# Nanobody variants against a helical face of FlbT

The nanobody covers a mostly helical surface of the flagellar protein FlbT from Rhodobacterales, where aromatic and aliphatic side chains form a patch bordered by charged ones. All structures and binding outcomes here are computer predictions, and none has been measured.

Target sequence: MALRLTLKPNEKIVVNGCVIRNADRRQLLTIENHADIVRGVDLLDESEAGTPVKNVYYFIQSCLLRPDIRDELVPVIQKDLAKLVPIFHEEIGGHIFEAANHVSGRDFYKAMRALRPLIKYEARLLEMLQSKDAETTAAE

Starting nanobody: QLQLVESGGGLVQAGGSMRLSCAASGSITGESMGWHRQAPGKQRELVAAIKFNFTLYDDSVKGRFTISRDNTKNTVYLQMNSLKVEDTAVYYCARESWITDIADYWGQGTQVTVSS

In silico complex, binder last:
């Protein structure tokens, strides 16, 4: 089953752990076999981290990009995920357990996908707390 | 342009303790920061690195050295305990690229001398 990807100029994607950066022109790629793909919109830049969920997401992303420190990162990721559990209600918290299971299985692509809804929820929570002139609960 | 200034080095007896500081001229919040050292006649080597709550240590210093940071003071610290003569080196603070593991800013270094 082939997948067609249109890459924006200078877009980065990760294909099965390999980082590919597009040149300065729009390009079309066809992926002819199954591959684990992280699109540029789902990659966090270092500057975009800074919240509890985004920091964990960034460390999981780093396990794809930095296999040399993966074994040191995994315990930190699991500890940070555990710290997130009491912050979020039961329905949202399921994503945390799903991510933790995938990290244990060394499937960092699926772990990132499991956390994407939590990133969106964290952003909404932070907006609500800021409009009430309160500090983010997720950052504690 | 980020500037890094190390301080706190000097002479210390083996078994002693010393704390190095690295003051940055700008924000280091979220940045990957590290301490490197260069002993006479040897190549510069990573000693410790820190990013968010992640820390990494060279095997020769694990359990003896602790890297930390204070983002409100734009300062990185290296607490060195149970110092050995082989820890004698010039210690450098660096900001590192997390992805490439290549330092892009270096301090001028501070001498640490451990006497037996």
């Amino acid at each position: 089953m082939a997948l067609r990807l249109t890459l924006k100029p200078n877009e980065k994607i990760v294909v099965n752990g390999c980082v590919i950066r597009n040149a300065d022109r729009r390009q079309l790629l066809t992926i002819e076999n199954h591959a684990d793909i992280v699109r540029g919109v789902d990659l966090l830049d270092e500057s975009e981290a800074g919240t509890p969920v985004k920091n964990v997401y960034y460390f999981i992303q780093s396990c794809l990009l930095r296999p040399d420190i993966r074994d040191e990162l995994v315990p930190v990721i699991q500890k940070d995920l555990a710290k997130l559990v009491p912050i979020f209600h039961e329905e949202i918290g399921g994503h945390i357990f799903e991510a933790a299971n995938h990290v244990s299985g060394r499937d960092f692509y699926k772990a990132m996908r499991a956390l994407r809804p939590l990133i969106k929820y964290e952003a909404r929570l932070l907006e609500m707390l800021q409009s009430k002139d309160a500090e983010t609960t997720a950052a504690e | 342009q980020l500037q890094l200034v190390e301080s706190g080095g000097g002479l210390v007896q083996a078994g002693g303790s010393m704390r190095l500081s690295c003051a940055a001229s700008g924000s280091i919040t979220g940045e990957s920061m590290g301490w490197h050292r260069q002993a006479p006649g040897k190549q510069r080597e990573l000693v410790a690195a820190i990013k968010f709550n992640f820390t990494l240590y060279d095997d020769s210093v694990k359990g003896r050295f602790t890297i930390s940071r204070d983002n409100t003071k734009n300062t990185v610290y290296l607490q060195m305990n149970s110092l050995k003569v082989e820890d004698t080196a010039v210690y450098y603070c660096a900001r590192e690229s997390w992805i490439t593991d290549i330092a892009d800013y270096w301090g001028q270094g501070t001498q640490v001398t451990v006497s037996s």

Residues are numbered sequentially along each chain, without an antibody numbering scheme. The target patch includes Y58, F59, I69 and L73, with E46, R66, E72 and D80 around it. In the starting design, the binder's CDR2 lays F52 and F54 against target F59, while K51 forms a salt bridge with target E46 and N53 hydrogen-bonds to target D80. From CDR3, W98 reaches onto the same patch.

## The CDR2 loop and its neighbours

The variant F52->L/S97->N is predicted to bind more tightly than the start. Binder F52 rests against target A49, N55 and F59. Leucine keeps N55 and F59 but gives up A49, and the adjacent binder K51 now reaches F59 as well. Position 97, in CDR3, makes no consistent contact as either serine or asparagine. A smaller hydrophobic residue may let CDR2 settle more closely around the target ring, although the effects of the two mutations cannot be separated. Both are carried forward.

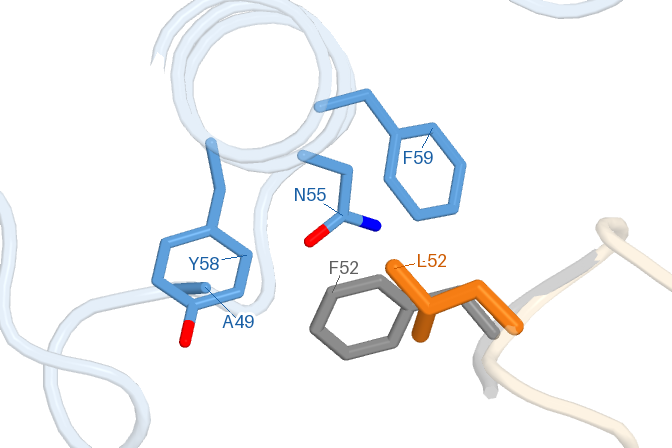
F52->L beside target A49, N55, Y58 and F59, with the old side chain in gray, the new one in orange and target residues in blue. These views use one predicted model apiece and draw its polar contacts as dashes; the text follows the consensus of the predictions, so the two can differ.

With S32->R/L56->G, binding is predicted to be far weaker than for the best design so far, and the nanobody can no longer be placed reliably. Beforehand, S32 in CDR1 grazes target E46, and binder L56 leans on target E72. Arginine might seem a natural partner for E46, but it may be too long for the space, while glycine removes the packing side chain and loosens the backbone. Either could be responsible, and neither is kept.

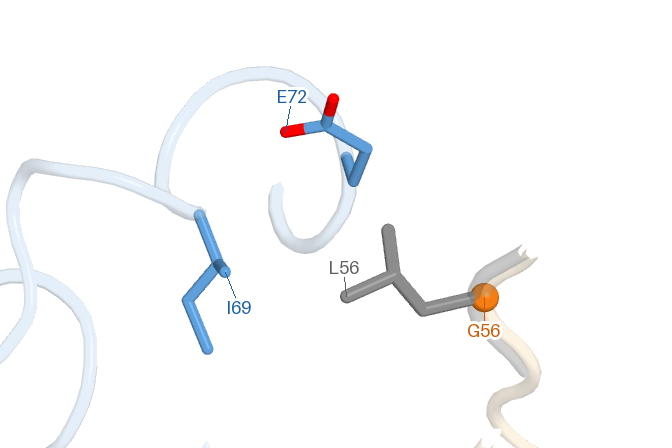
L56->G with target I69 and E72, the variant overlaid on the earlier design's pose.

## Around target Y58 and F59

In CDR3, W98->K/D101->E is predicted to be severely damaging. In the best design so far, binder W98 lies across target Y58, F59, S62, I69 and L73, with a hydrogen bond to S62 and a backbone hydrogen bond to R66. Binder D101 also sits against R66. The variant has no dependable pose to inspect, but putting a charged lysine on a largely hydrophobic surface is a likely cost. The longer acid at 101 may contribute too.

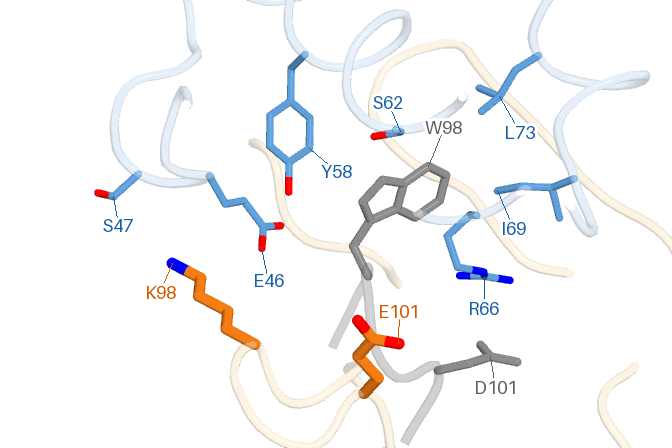
W98->K/D101->E superposed on the earlier pose, among target residues including Y58, S62, R66 and I69.

The CDR2 pair K51->S/F54->Y is predicted to bind much more weakly, leaving the binding mode uncertain. Binder K51 pairs its charge with target E46 and runs its chain along Y58 and F59, and serine is unsuited to either job. Binder F54 nestles among target F59, I69, E72 and L73, where the extra hydroxyl of tyrosine could be hard to accommodate. The pair does not show how the loss is shared.

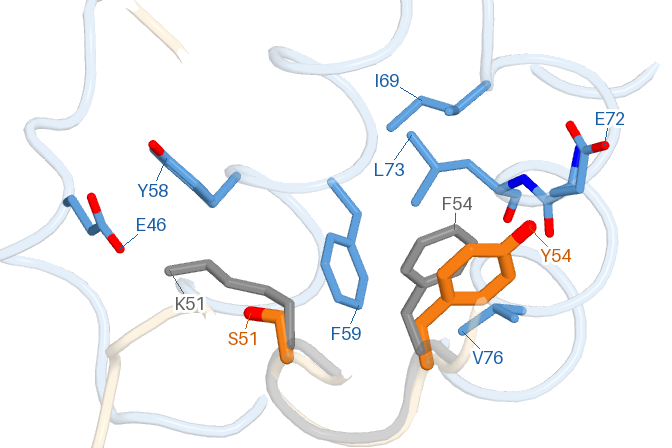
K51->S/F54->Y laid onto the earlier pose, with target E46, Y58, F59, I69, E72, L73 and V76.

On its own, L52->Y is predicted to be highly damaging. The leucine's contacts with target N55 and F59 give way to a complex with no well-defined arrangement. Aromaticity alone is an unlikely cause, because phenylalanine occupies this position in the starting interface. More plausibly, the added length and polarity of the hydroxyl do not fit.

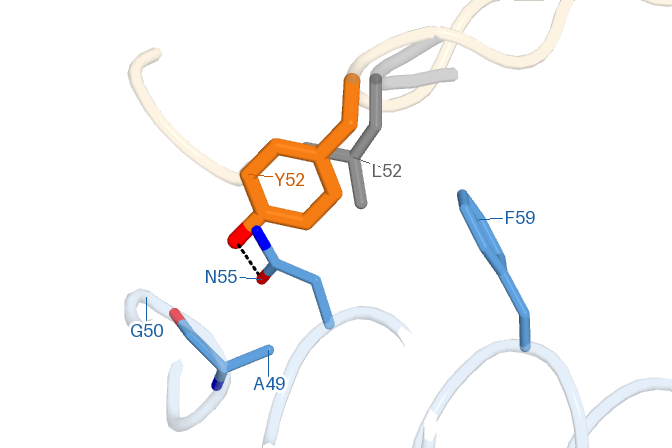
L52->Y near target A49, G50, N55 and F59.

At the same position, L52->N is predicted to bind far more weakly than the leucine design. Asparagine is close to leucine in size, but it offers target F59 a polar amide, and no trustworthy pose results. Taken together, the residues tried suggest that binder position 52 needs a nonpolar side chain. Leucine stays.

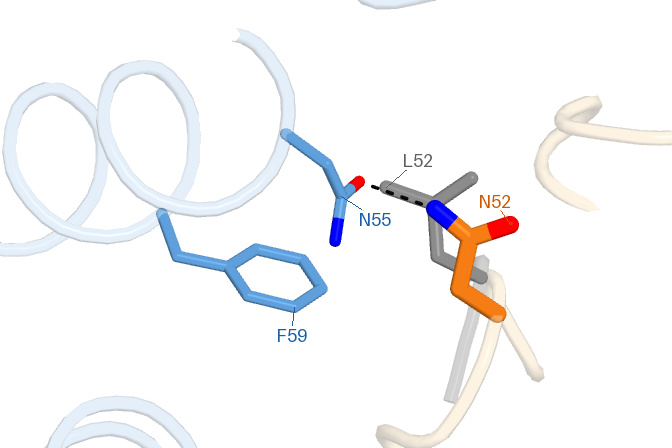
L52->N next to target N55 and F59.

Combining K51->R/I99->E is predicted to weaken binding sharply. The original lysine bridges to target E46, and binder I99 touches target L65. The new contacts are unknown because the variant's placement is unreliable. Arginine preserves the charge but has a broader end group that may not fit beside target Y58 and F59, while glutamate brings a charge to a hydrophobic contact. With both changed at once, arginine itself is not ruled out.

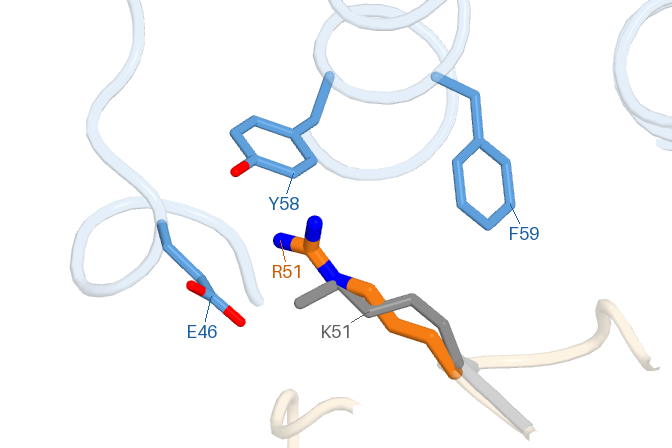
K51->R with target E46, Y58 and F59, shown on the earlier design's pose.

## CDR3 and the surface near target R66

The single mutation D101->G is predicted to be advantageous. Binder D101 lies against target R66 without forming a salt bridge, and glycine only brushes that residue. Reduced contact does not explain a gain. Glycine may allow CDR3 a more comfortable backbone shape, or spare the cost of partly burying a carboxylate. It becomes part of the best design so far.

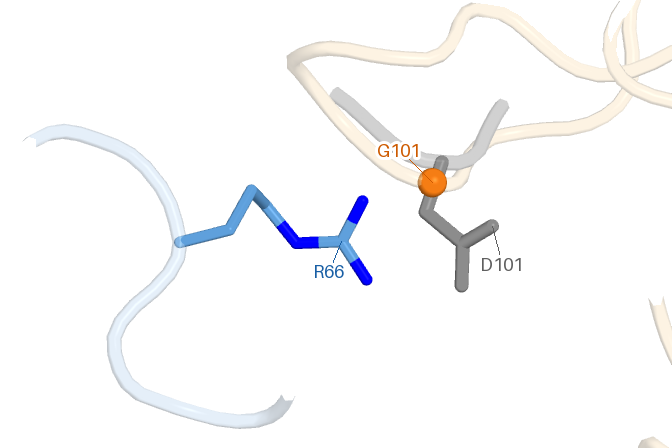
D101->G beside target R66.

Built on that design, W98->L/T100->Q is predicted to bind more tightly. Binder L98 still packs against target Y58, F59, S62 and I69 and keeps the backbone hydrogen bond to R66. It loses tryptophan's contact with L73 and hydrogen bond to S62, but adds a backbone hydrogen bond to E46. Binder position 100 goes from a glancing contact with R66 to no persistent contact.

The surroundings adjust as well. Binder S32 now hydrogen-bonds to target E46, and binder E31 no longer sits close to that like charge. Binder I99 gains target Y58, while binder F54 exchanges target I69 for V76. A smaller residue at 98 may let the loops seat better, although a role for Q100 cannot be excluded. Both mutations are retained.

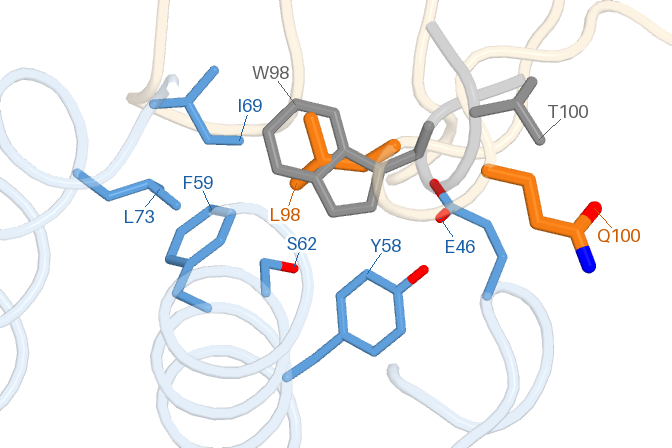
W98->L/T100->Q with target E46, Y58, F59, S62, I69 and L73.

For N53->V/I99->S, the prediction is much weaker binding, with no convincing placement on the target. Binder N53 hydrogen-bonds to target D80, which a valine side chain cannot do. Binder I99 by now covers target Y58, Q61, S62 and L65, and a small polar serine would leave much of that surface bare. Each mutation removes a plausible source of binding, so the cause remains open.

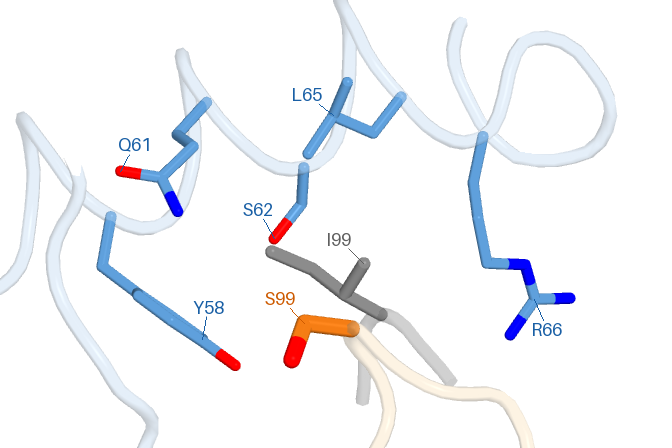
I99->S overlaid on the earlier pose, with target Y58, Q61, S62, L65 and R66.

The charge reversal E96->R is predicted to be strongly damaging. Binder E96 makes only marginal contact with target E46, so a positive residue looks attractive on paper, yet the variant has no reliable pose. That faint contact does not account for the loss. Glutamate may help shape CDR3, or arginine may crowd the neighbouring binder residues that engage E46.

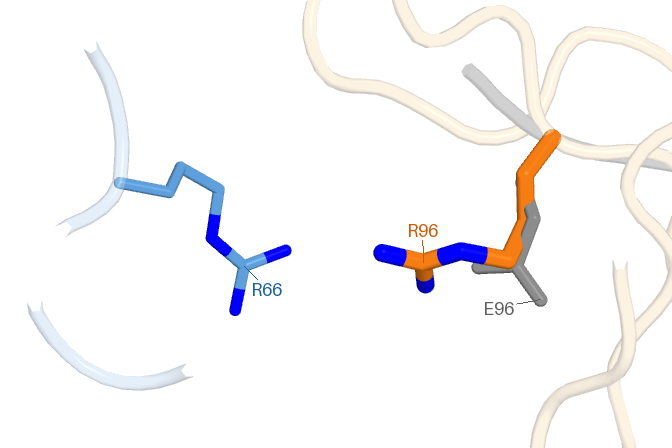
E96->R and target R66, with the variant superposed on the earlier pose.

Swapping isomers with L98->I is predicted to bind more weakly, though the drop is less drastic. Isoleucine keeps the backbone hydrogen bond to target R66 but loses the one to E46, along with leucine's packing against Y58, F59, S62 and I69. Binder S32 gains a backbone hydrogen bond to E46, while binder E31 moves back near that acid. Branching next to the backbone probably keeps isoleucine from reaching the patch as leucine and tryptophan can.

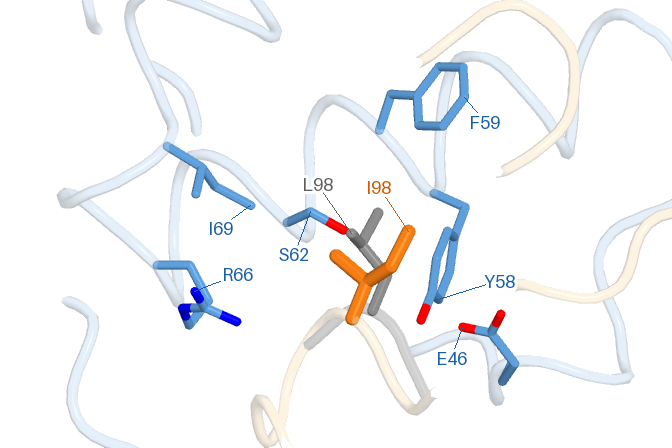
L98->I among target E46, Y58, F59, S62, R66 and I69.

The variant E96->H/L98->W is predicted to bind far more weakly than the best design so far. The nanobody shifts, so that H96 meets target P86 and W98 has no lasting contact. The hydrogen bond from binder S32 to target E46 disappears, as does the packing of binder K51 on target F59 and binder F54 on target V76. Tryptophan fits at 98 in earlier designs, and E96->R is damaging alone, so suspicion falls on losing E96, though this pair does not prove it. E96 and L98 both stay.

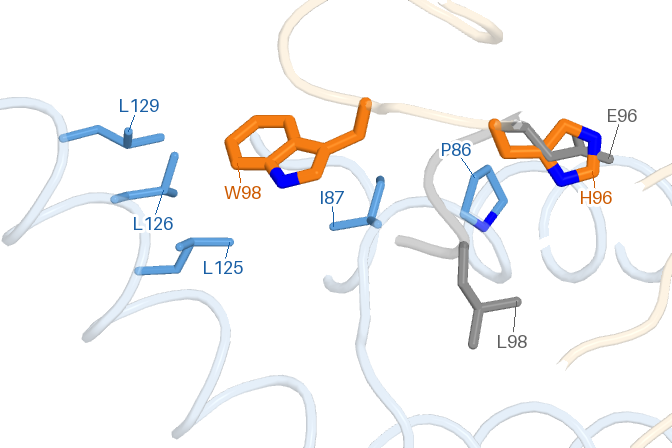
E96->H/L98->W with target P86, I87, L125, L126 and L129, the old binder laid onto the new pose.

## From target E46 across the patch to D80

In CDR1, S32->T is predicted to be advantageous. Serine and threonine both hydrogen-bond to target E46, so the contacts show no clear reason for the difference. The added methyl group may restrict the side chain and hold its hydroxyl in a useful orientation. T32 is carried forward.

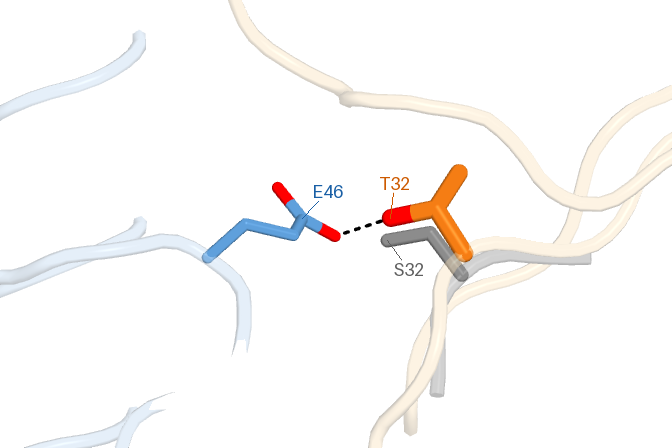
S32->T beside target E46.

Making F54->L in that design is predicted to weaken binding greatly. Phenylalanine sits among target F59, E72, L73 and V76, whereas leucine ends up against I87 in a displaced pose, and binder I99 loses target Q61. Hydrophobicity alone seems insufficient here, and the broad, flat ring is probably needed to span the space between the helices. The same substitution is accommodated at binder position 52, which shows how local these preferences are.

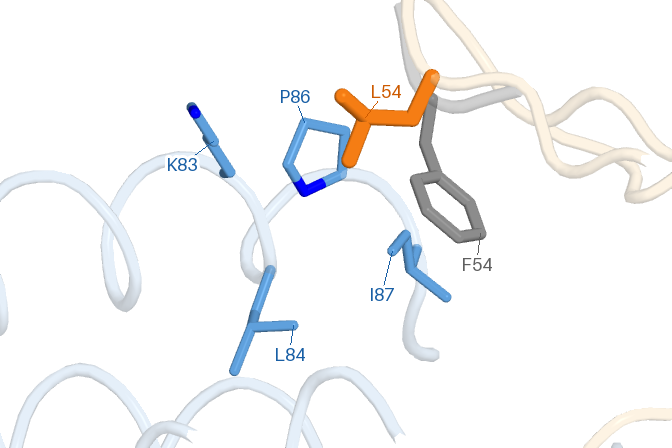
F54->L with target K83, L84, P86 and I87, the old binder superposed on the new pose.

The mutation K51->A is predicted to be very damaging, and no credible pose remains. Alanine can supply neither the salt bridge to target E46 nor lysine's reach along Y58 and F59. Because this mutation stands alone, it supports what the earlier pairs only suggest, that the lysine matters in its own right. It does not distinguish the value of the charge from that of the packing.

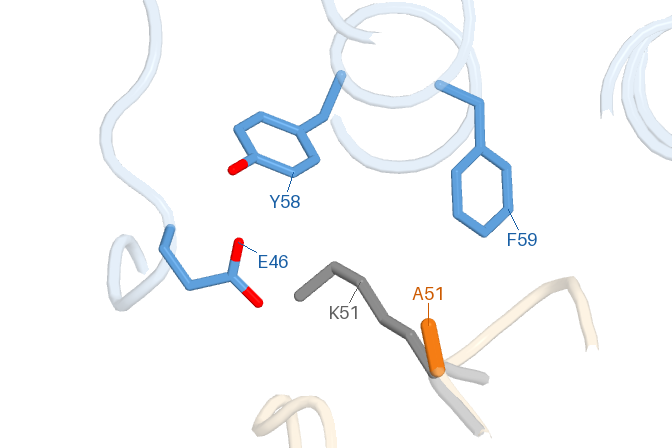
K51->A shown on the earlier pose, with target E46, Y58 and F59.

With N53->I/N97->R, the nanobody is predicted to bind much more weakly, and its position on the target is unresolved. Isoleucine cannot replace the hydrogen bond from binder N53 to target D80. Binder N97 only skims target E46 and Y58, but a bulky, charged arginine could disturb that region. Both variants that make position 53 hydrophobic fare badly, which fits a need for the hydrogen bond, although each carries a second mutation.

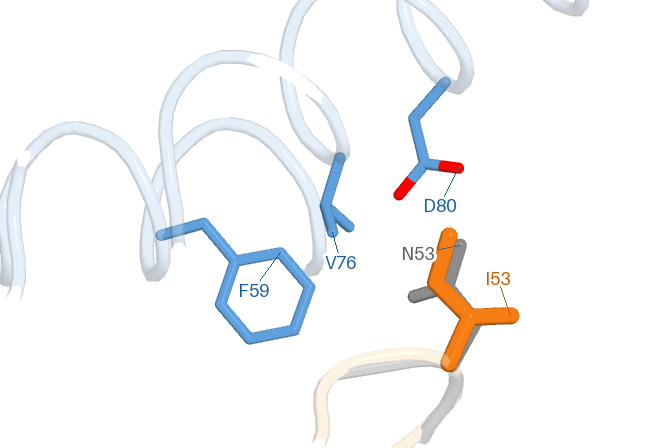
N53->I overlaid on the earlier pose, with target F59, V76 and D80.

## The whole interface

The best design overall carries S32->T/F52->L/S97->N/W98->L/T100->Q/D101->G. It is predicted to bind far more tightly than the start, and its interface is modelled with confidence.

Final nanobody: QLQLVESGGGLVQAGGSMRLSCAASGSITGETMGWHRQAPGKQRELVAAIKLNFTLYDDSVKGRFTISRDNTKNTVYLQMNSLKVEDTAVYYCARENLIQGIADYWGQGTQVTVSS

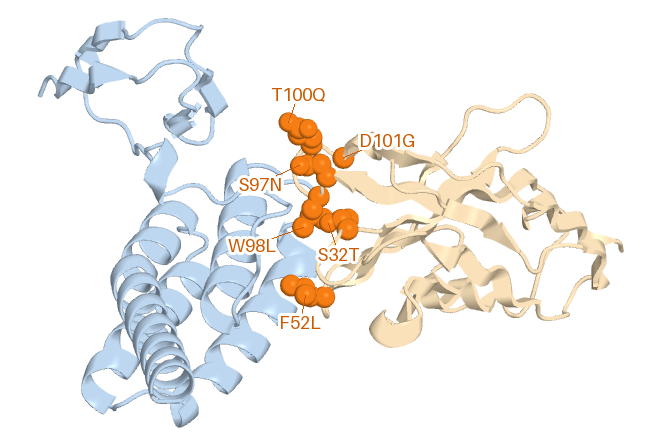
The final complex, with FlbT in pale blue, the nanobody in pale orange and the side chains that differ from the start as orange spheres.

The predictions favor a binder that covers the surface around target Y58 and F59 with closely fitting hydrophobic side chains: leucine at 52 and 98, phenylalanine at 54 and isoleucine at 99, with L56 alongside on target I69 and E72. Around this core they favor polar partners for the target's acids, with K51 and T32 engaging E46 and N53 engaging D80. Glutamate at 96 and glycine at 101 are preferred despite making little contact. The evidence is most direct at binder positions 32, 51, 52, 54, 96, 98 and 101, which are each changed alone, while 53, 56 and 99 are changed only in pairs.

The predictions argue against polar residues at 52, leucine in place of the ring at 54, truncation of K51, arginine at 96 and branching near the backbone at 98. Less directly, they also discourage charges at 98 or 99 and hydrophobic residues at 53. On this surface, the shape of a side chain appears to matter as much as its chemical class.